Interviewer: The target is a Knr4/Smi1-like domain-containing protein from Alphaproteobacteria.

Target sequence: MTEAMWEAYIGEDLPAPGDTDRARIERAVGARLPDDYWALVVAHQGQTLGSDPIAVPEQGEVDFGVLLLALSPATAGDDASYCVERCLENLQDYYPAGLLPFADDTGGNYWAFDFRRDSNQPEVVFIDHEIEGGEGVTPVASDFAGFQAKWAGMTA

Starting minibinder: GEDPSEDDPRYIDRKIRIVRFLKFVRARGREAVLRFLQQATPNNLEIVLAYPGLEEEYRERARELIPEKRARRRARARARARAA

Predicted structure:
Amino acid sequence: MTEAMWEAYIGEDLPAPGDTDRARIERAVGARLPDDYWALVVAHQGQTLGSDPIAVPEQGEVDFGVLLLALSPATAGDDASYCVERCLENLQDYYPAGLLPFADDTGGNYWAFDFRRDSNQPEVVFIDHEIEGGEGVTPVASDFAGFQAKWAGMTA
Amino acid sequence: GEDPSEDDPRYIDRKIRIVRFLKFVRARGREAVLRFLQQATPNNLEIVLAYPGLEEEYRERARELIPEKRARRRARARARARAA
């Protein structure tokens, strides 16, 4: 598997997220985060990814943008608008409960975990900021590993 | 859909992120900017058009894309409504 090309974008001077941050986010969404996602965000929060675009049904091909910060907004300071929890707060009144954004696209939409069907194995969905409610939510992958395969496995 | 008001935290935070990414791709060059414009929603292209000092080539591309993207999104919405 070809390694993804992560690139510094925001938050270079911020601390890596730790166990307290994970627990706080898990309490906010009421579910456990996937371990493979957590390893990634510890290493690459705030970074952008120069990957091939990801096919999203009806949307077409969409770039992966920025891996959201797993820090509290207070810790993130000027970068607070990129925090997972700030993005969740902005979504929660406009989309179904049980969705947790973990990245954006280059166009201000979100890639999110969907815990609604199975909180132990969330699906990955795309959330279109221009379409409120469930219609704005499109399944993309059955789990985070399947989602990662879409950006990392294009060497074939 | 229509954007929330300019005072809404959703809009404010999204605008911050869009403007930040526009600056990032401008630093990378023309092809990066054009790809970003091609991927952006029509509402985000309105934010891009309002950005002061944007190169005219990119303004023209954004203006071209907005009606095309809005028409495509309206067609998708009509198709979904008929299927419901």

Designer: Every structure and outcome here is inferred from computer predictions, not measured.

Interviewer: The first mutant puts lysine in place of the binder's Arg14, which touches the target's Gly108 and His129, and isoleucine in place of Arg80, which pairs with the target's Glu58. Is that a gain or a loss for binding?

Designer: A large predicted loss, so the starting design remains the parent. Lys14 keeps a hydrogen bond to His129 but leaves Gly108, and Ile80 cannot form the salt bridge. Binder residues 41 to 43 also lose contacts with the target's His129 and Glu130, so the damage may spread beyond the mutated sites.

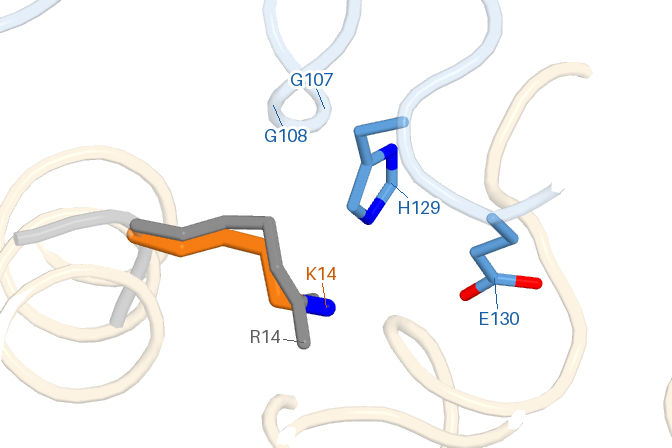
Lysine in place of Arg14 near the target's Gly108 and His129, with the old side chain gray, the new one orange and target residues blue. The close-ups each come from a single predicted structure, whose polar contacts are dashed; the discussion ignores those that don't recur across predictions.

Interviewer: Phe24, in the binder's first helix, rests on the target's Tyr9 and Thr48. Should I expect valine in its place to change binding?

Designer: Yes, for the better in the prediction, and this becomes the parent. Val24 touches only Tyr9, and the binder's Phe36 loses its packing on the target's Thr106. These contacts don't explain the gain.

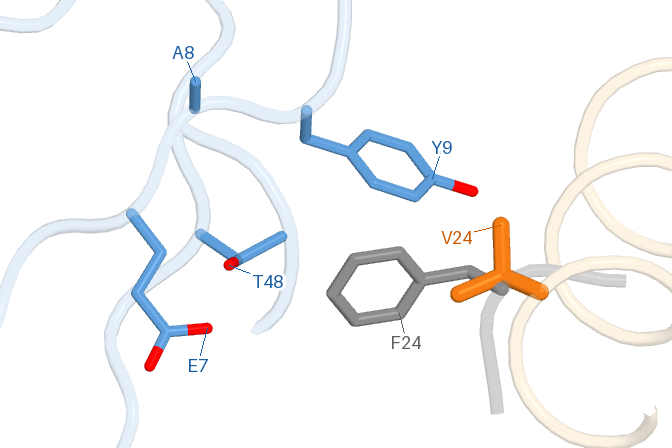
Valine in place of Phe24, beside the target's Tyr9 and Thr48.

Interviewer: Next come serine in place of Asp13, which bonds to the target's Arg86 and Asn90, and glutamine in place of Phe36, which now grazes Thr106. True or false: this would outperform the parent.

Designer: False, it is predicted to do far worse, and is dropped. No reliable bound arrangement emerges, so I can't describe new contacts. Serine may be too short to reach those partners, or the binder's second helix may need its aromatic residue.

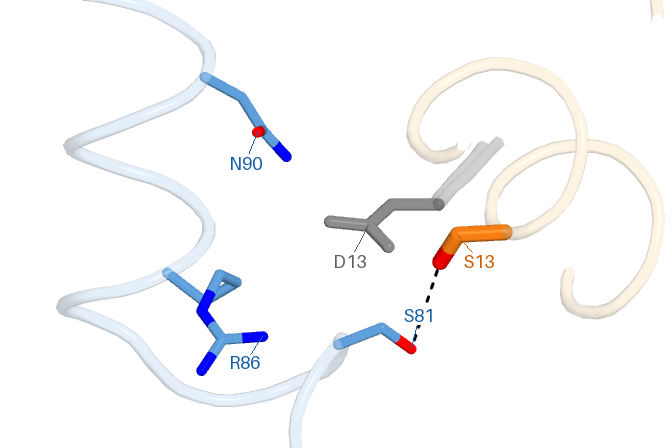
Serine in place of Asp13, with the target's Ser81, Arg86 and Asn90.

Interviewer: Take leucine in place of Arg20 and glutamate in place of Phe21. Arg20 lies on the target's Tyr9, Ile10 and Tyr82 and pairs with Asp79, while Phe21 lies on Tyr9 and Thr106. Gain or loss?

Designer: A predicted loss, so the parent stays. Leu20 keeps only Tyr82. Glu21 hydrogen-bonds to both tyrosines but sits near the target's Asp104, which loses its salt bridge with the binder's Arg17. Removing a positive charge and adding a negative one probably suits this acidic patch poorly.

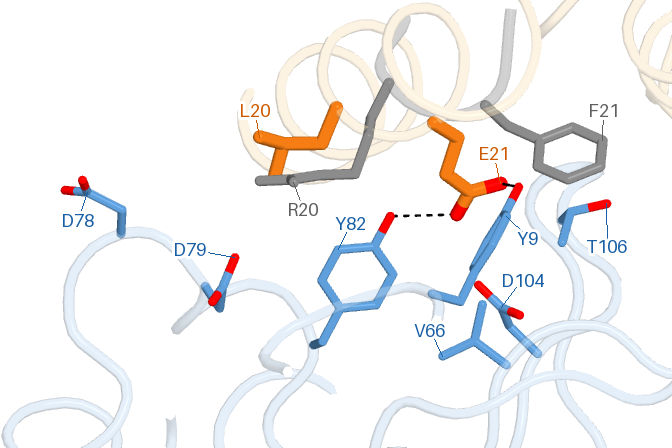
Leucine in place of Arg20 and glutamate in place of Phe21, near the target's Tyr9, Asp79, Tyr82 and Asp104.

Interviewer: What about arginine in place of that same Phe21, with tryptophan in place of Val24, which touches the target's Tyr9? Does binding stay as it is?

Designer: It is predicted to improve, and both mutations carry forward. Arg21 keeps the packing and adds hydrogen bonds to the target's Tyr9 and Thr48, while Trp24 covers both residues. Arginine's long stem and polar tip plausibly suit this hydroxyl-bearing surface, though either mutation could be responsible.

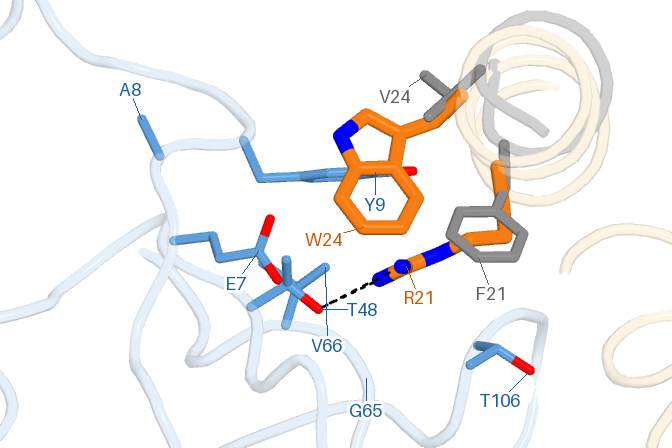
Arginine in place of Phe21 and tryptophan in place of Val24, by the target's Tyr9, Thr48 and Thr106.

Interviewer: The binder's Arg10 lies against the target's Asn90 and Tyr94 and pairs with Glu132. True or false: glutamine in its place would beat the parent.

Designer: False, the predictions roughly tie, and Arg10 stays. Glutamine keeps the packing without the salt bridge, and the binder's Asp8 gains a hydrogen bond to Tyr94. That charge pair looks dispensable.

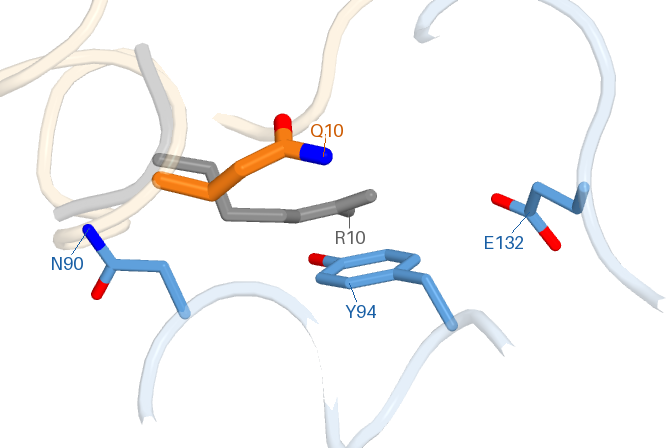
Glutamine in place of Arg10, with the target's Asn90, Tyr94 and Glu132.

Interviewer: Now valine in place of Arg20, the partner of the target's Asp79, and phenylalanine in place of Arg21, which bonds to Tyr9 and Thr48. Which way does binding go?

Designer: Toward a predicted loss, so both arginines remain. Val20 touches only Tyr9, and Phe21 packs but cannot make side-chain hydrogen bonds. The loss of both reach and polar bonding is a likely cause.

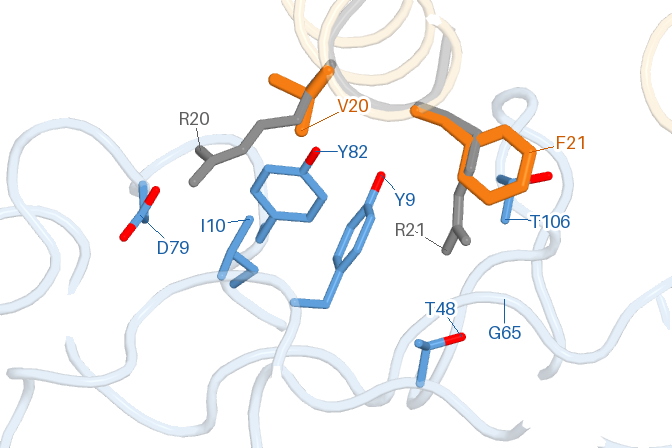
Valine in place of Arg20 and phenylalanine in place of Arg21, near the target's Tyr9, Thr48 and Asp79.

Interviewer: Should I expect any change from methionine in place of Arg14, against the target's Gly108 and His129, plus lysine in place of Arg72, which skims Glu58 to Gly60?

Designer: A change for the worse is predicted, and the parent stands. Met14 packs on the same residues, and Lys72 makes no lasting contact. As in the Lys14 mutant, the binder's Thr41 loses its bond to His129 and Pro42 leaves Glu130. Arg14 may help seat that stretch, though it is never changed alone.

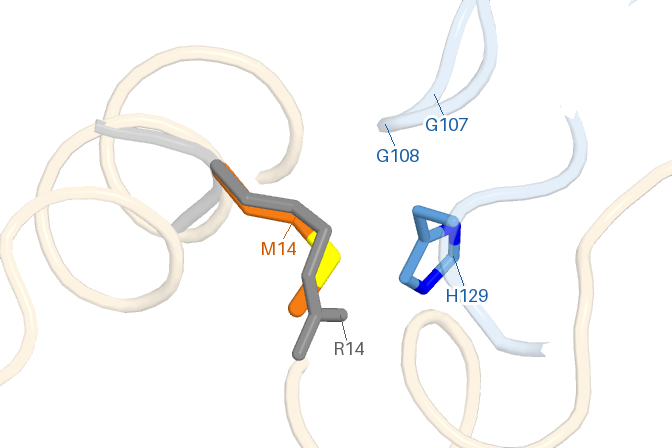
Methionine in place of Arg14, beside the target's Gly107, Gly108 and His129.

Interviewer: The binder's Ile16 just brushes the target's Ser81 and Tyr82. True or false: lysine in its place would do better.

Designer: False, expect a tie, so Ile16 is kept. Lysine stays just as peripheral, which probably explains it. The binder's Arg20 trades its Asp79 salt bridge for a bond to the target's Tyr9 backbone, at no evident cost.

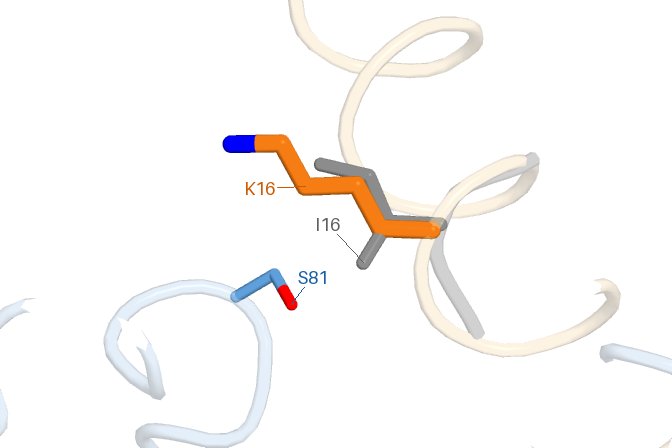
Lysine in place of Ile16, near the target's Ser81.

Interviewer: Consider serine in place of Asn44, in light contact with the target's Gly107, Gly108, His129 and Glu130, and tyrosine in place of Arg73, which pairs with Asp128 and Glu130. Gain or loss?

Designer: A predicted gain, giving a new parent. Ser44 hydrogen-bonds to the Gly107 backbone. Tyr73 gives up the salt bridges but bonds to Asp128 and lies across it, Glu130 and Ile131. A snugger fit at either site could account for it.

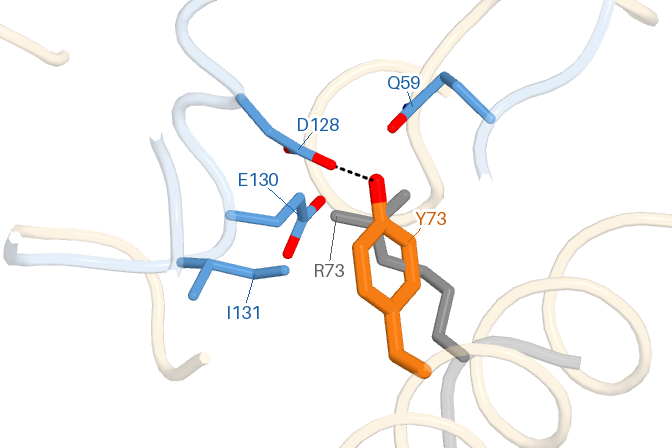
Tyrosine in place of Arg73, with the target's Asp128, Glu130 and Ile131.

Interviewer: Arg80, in the binder's last helix, pairs with the target's Glu58 and bonds to the Glu135 backbone. Would aspartate in its place leave binding intact?

Designer: Essentially intact, by prediction, and Arg80 stays. Asp80 loses those bonds and sits near Glu135's like charge, while the binder's Arg76 picks up the backbone bond. Such tolerance hints that Lys14 was the greater problem in the first mutant.

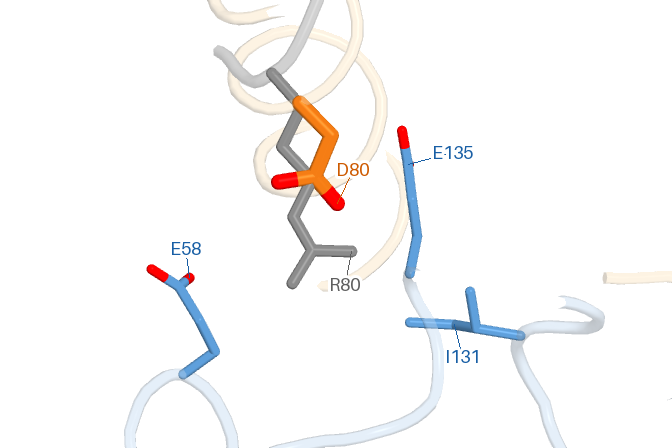
Aspartate in place of Arg80, near the target's Glu58 and Glu135.

Interviewer: Next is arginine in place of Asp13, the partner of the target's Arg86 and Asn90, with serine in place of Thr41, which holds Gly107, His129 and Glu130. True or false: this outperforms the parent.

Designer: False, it is predicted to underperform and is set aside. Arg13 comes close to Arg86's positive charge, though it keeps Asn90 and pairs with the target's Glu89. Ser41 loses the backbone bond to Gly107 and the packing on His129, so threonine's methyl group may help position this binder loop.

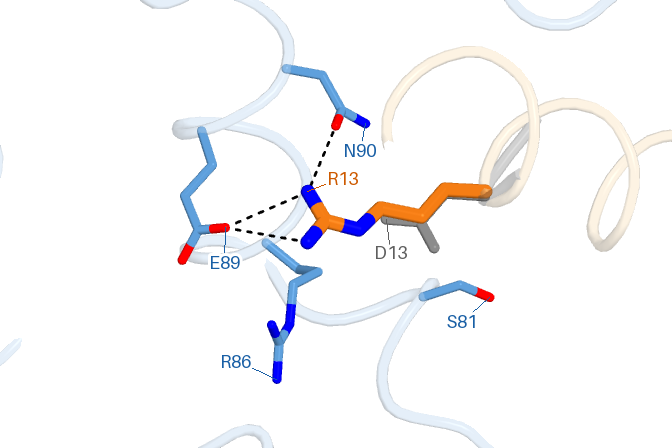
Arginine in place of Asp13, with the target's Arg86, Glu89 and Asn90.

Interviewer: Is isoleucine in place of Tyr73, which bonds to the target's Asp128 and covers Glu130 and Ile131, a gain or a loss?

Designer: Seemingly neither, as the prediction is a wash, and Tyr73 remains. Isoleucine leaves Asp128 but still packs on the other two, so the hydroxyl's bond appears optional.

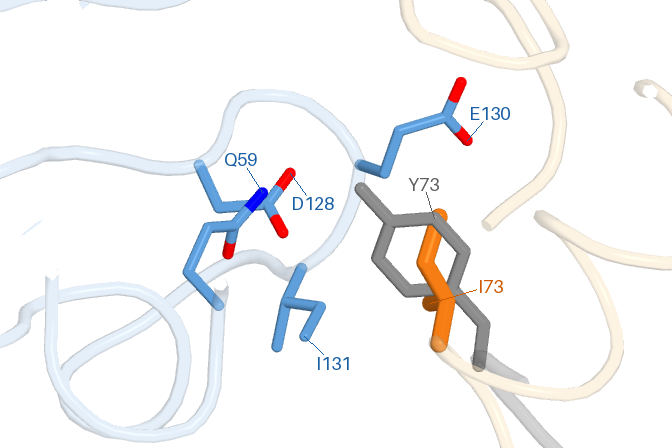
Isoleucine in place of Tyr73, by the target's Asp128, Glu130 and Ile131.

Interviewer: And arginine in place of that Tyr73, together with phenylalanine in place of Trp24, which covers the target's Tyr9 and Thr48? Should binding change?

Designer: It is predicted to hold about level, so the parent is unchanged. Phe24 keeps only Tyr9, and Arg73 regains its salt bridges to the target's Asp128 and Glu130. Since tyrosine seems unnecessary, Ser44 becomes the likelier source of the earlier gain.

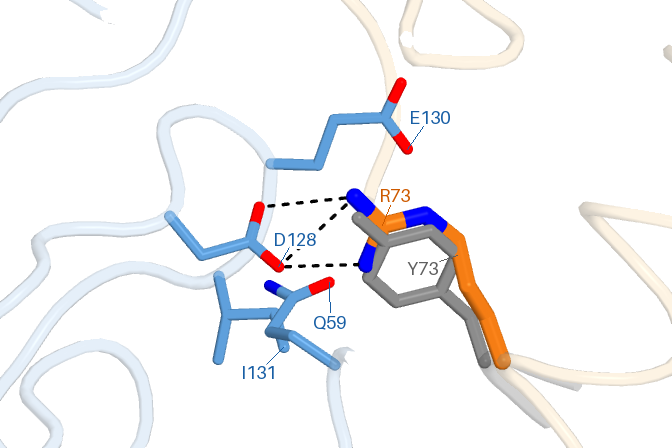
Arginine in place of Tyr73, near the target's Asp128, Glu130 and Ile131.

Interviewer: Arginine in place of Asp13, facing the target's Arg86, now comes with lysine in place of Gln39, which bonds to the target's backbone at Glu61 and Asp63. True or false: this beats the parent.

Designer: False, the two are predicted to tie, and neither mutation is kept. Arg13 again pairs with Glu89, perhaps offsetting the repulsion, and Lys39 keeps the Glu61 bond. That points to Ser41 as the earlier liability, unless Lys39 is compensating here.

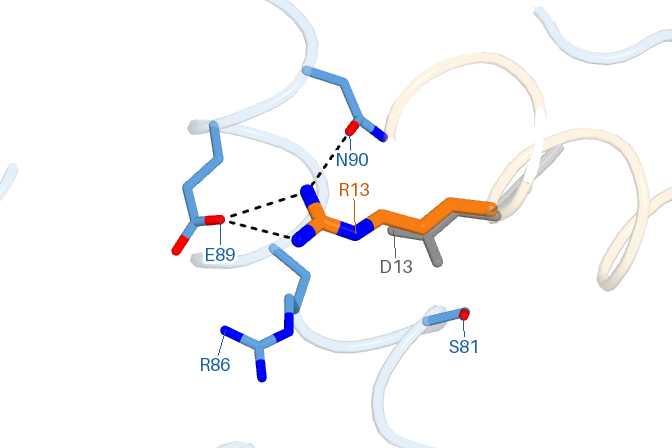
Arginine in place of Asp13, beside the target's Ser81, Arg86, Glu89 and Asn90.

Interviewer: Take isoleucine in place of Pro9, on the fringe of the target's Asn90, and histidine in place of Ser44, bonded to the Gly107 backbone. Gain or loss?

Designer: A predicted loss, so the parent holds. Ile9 hardly engages the target. His44 trades Gly107 for Gly108 and His129, and the binder's Gly1 loses its backbone bond to the target's Glu130. The ring may be too bulky here, although replacing proline could also disturb the start of the binder's first helix.

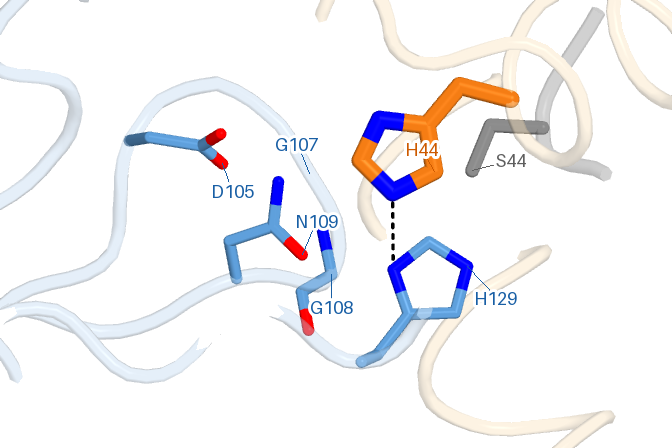
Histidine in place of Ser44, near the target's Gly107, Gly108 and His129.

Interviewer: Should I expect phenylalanine in place of Trp24 alone, over the target's Tyr9 and Thr48, to change binding?

Designer: No, it is predicted to stay about the same, and Trp24 is retained. Phe24 keeps Tyr9 and touches the target's Glu7 instead of Thr48. The larger ring seems unnecessary, which suggests that Arg21 mattered more when the two arrived together.

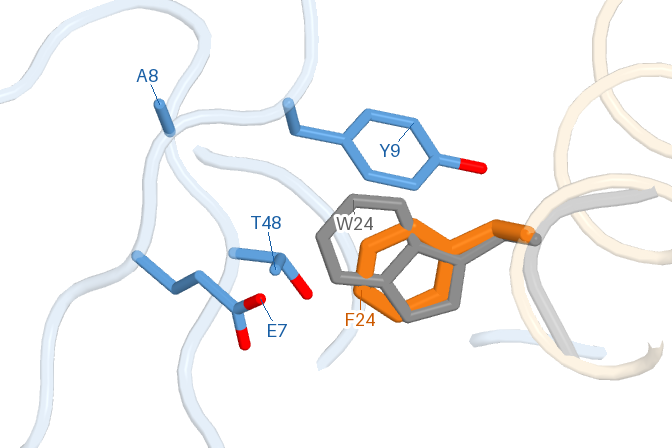
Phenylalanine in place of Trp24, with the target's Glu7, Tyr9 and Thr48.

Interviewer: Which design comes out best overall?

Designer: The one carrying Arg21, Trp24, Ser44 and Tyr73. It is predicted to bind far better than the start, with a confidently modelled interface.

Final sequence: GEDPSEDDPRYIDRKIRIVRRLKWVRARGREAVLRFLQQATPNSLEIVLAYPGLEEEYRERARELIPEKRARYRARARARARAA

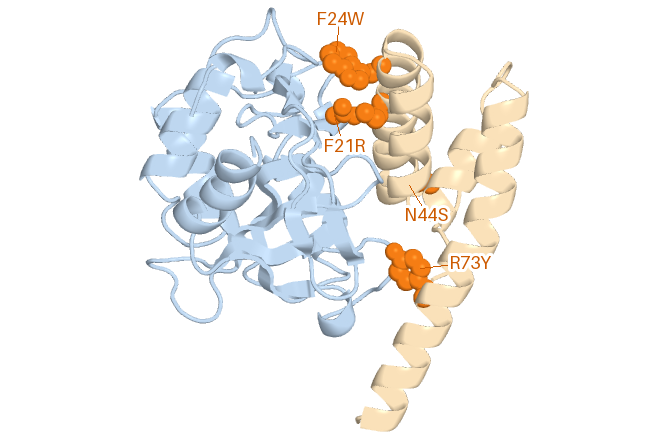
The whole final complex, with the target pale blue, the binder pale orange and side chains that differ from the start as orange spheres.

Interviewer: What does this target want from a binder?

Designer: The predictions favor a first helix rich in arginine, whose stems pack on the target's tyrosines while the tips reach acids and hydroxyls. That means Arg17 toward the target's Asp104 and Tyr110, though it is never varied, Arg20 across Tyr9 and Tyr82, and Arg21 bonding to Tyr9 and Thr48. Binder position 24 needs only a hydrophobic side chain on Tyr9, without a clear demand for bulk.

At the target's Gly107, Gly108, His129 and Glu130, they favor Arg14, Thr41 and a small polar residue such as serine at 44. Binder positions 10, 16, 73 and 80 look tolerant, and several salt bridges appear expendable.

They disfavor shorter hydrophobic residues at 20, an acid at 21, replacing Arg14, trimming Thr41, bulk at 44, and Ser13 combined with Gln36. All of those warnings come from paired mutations, so the blame on any single residue is an inference.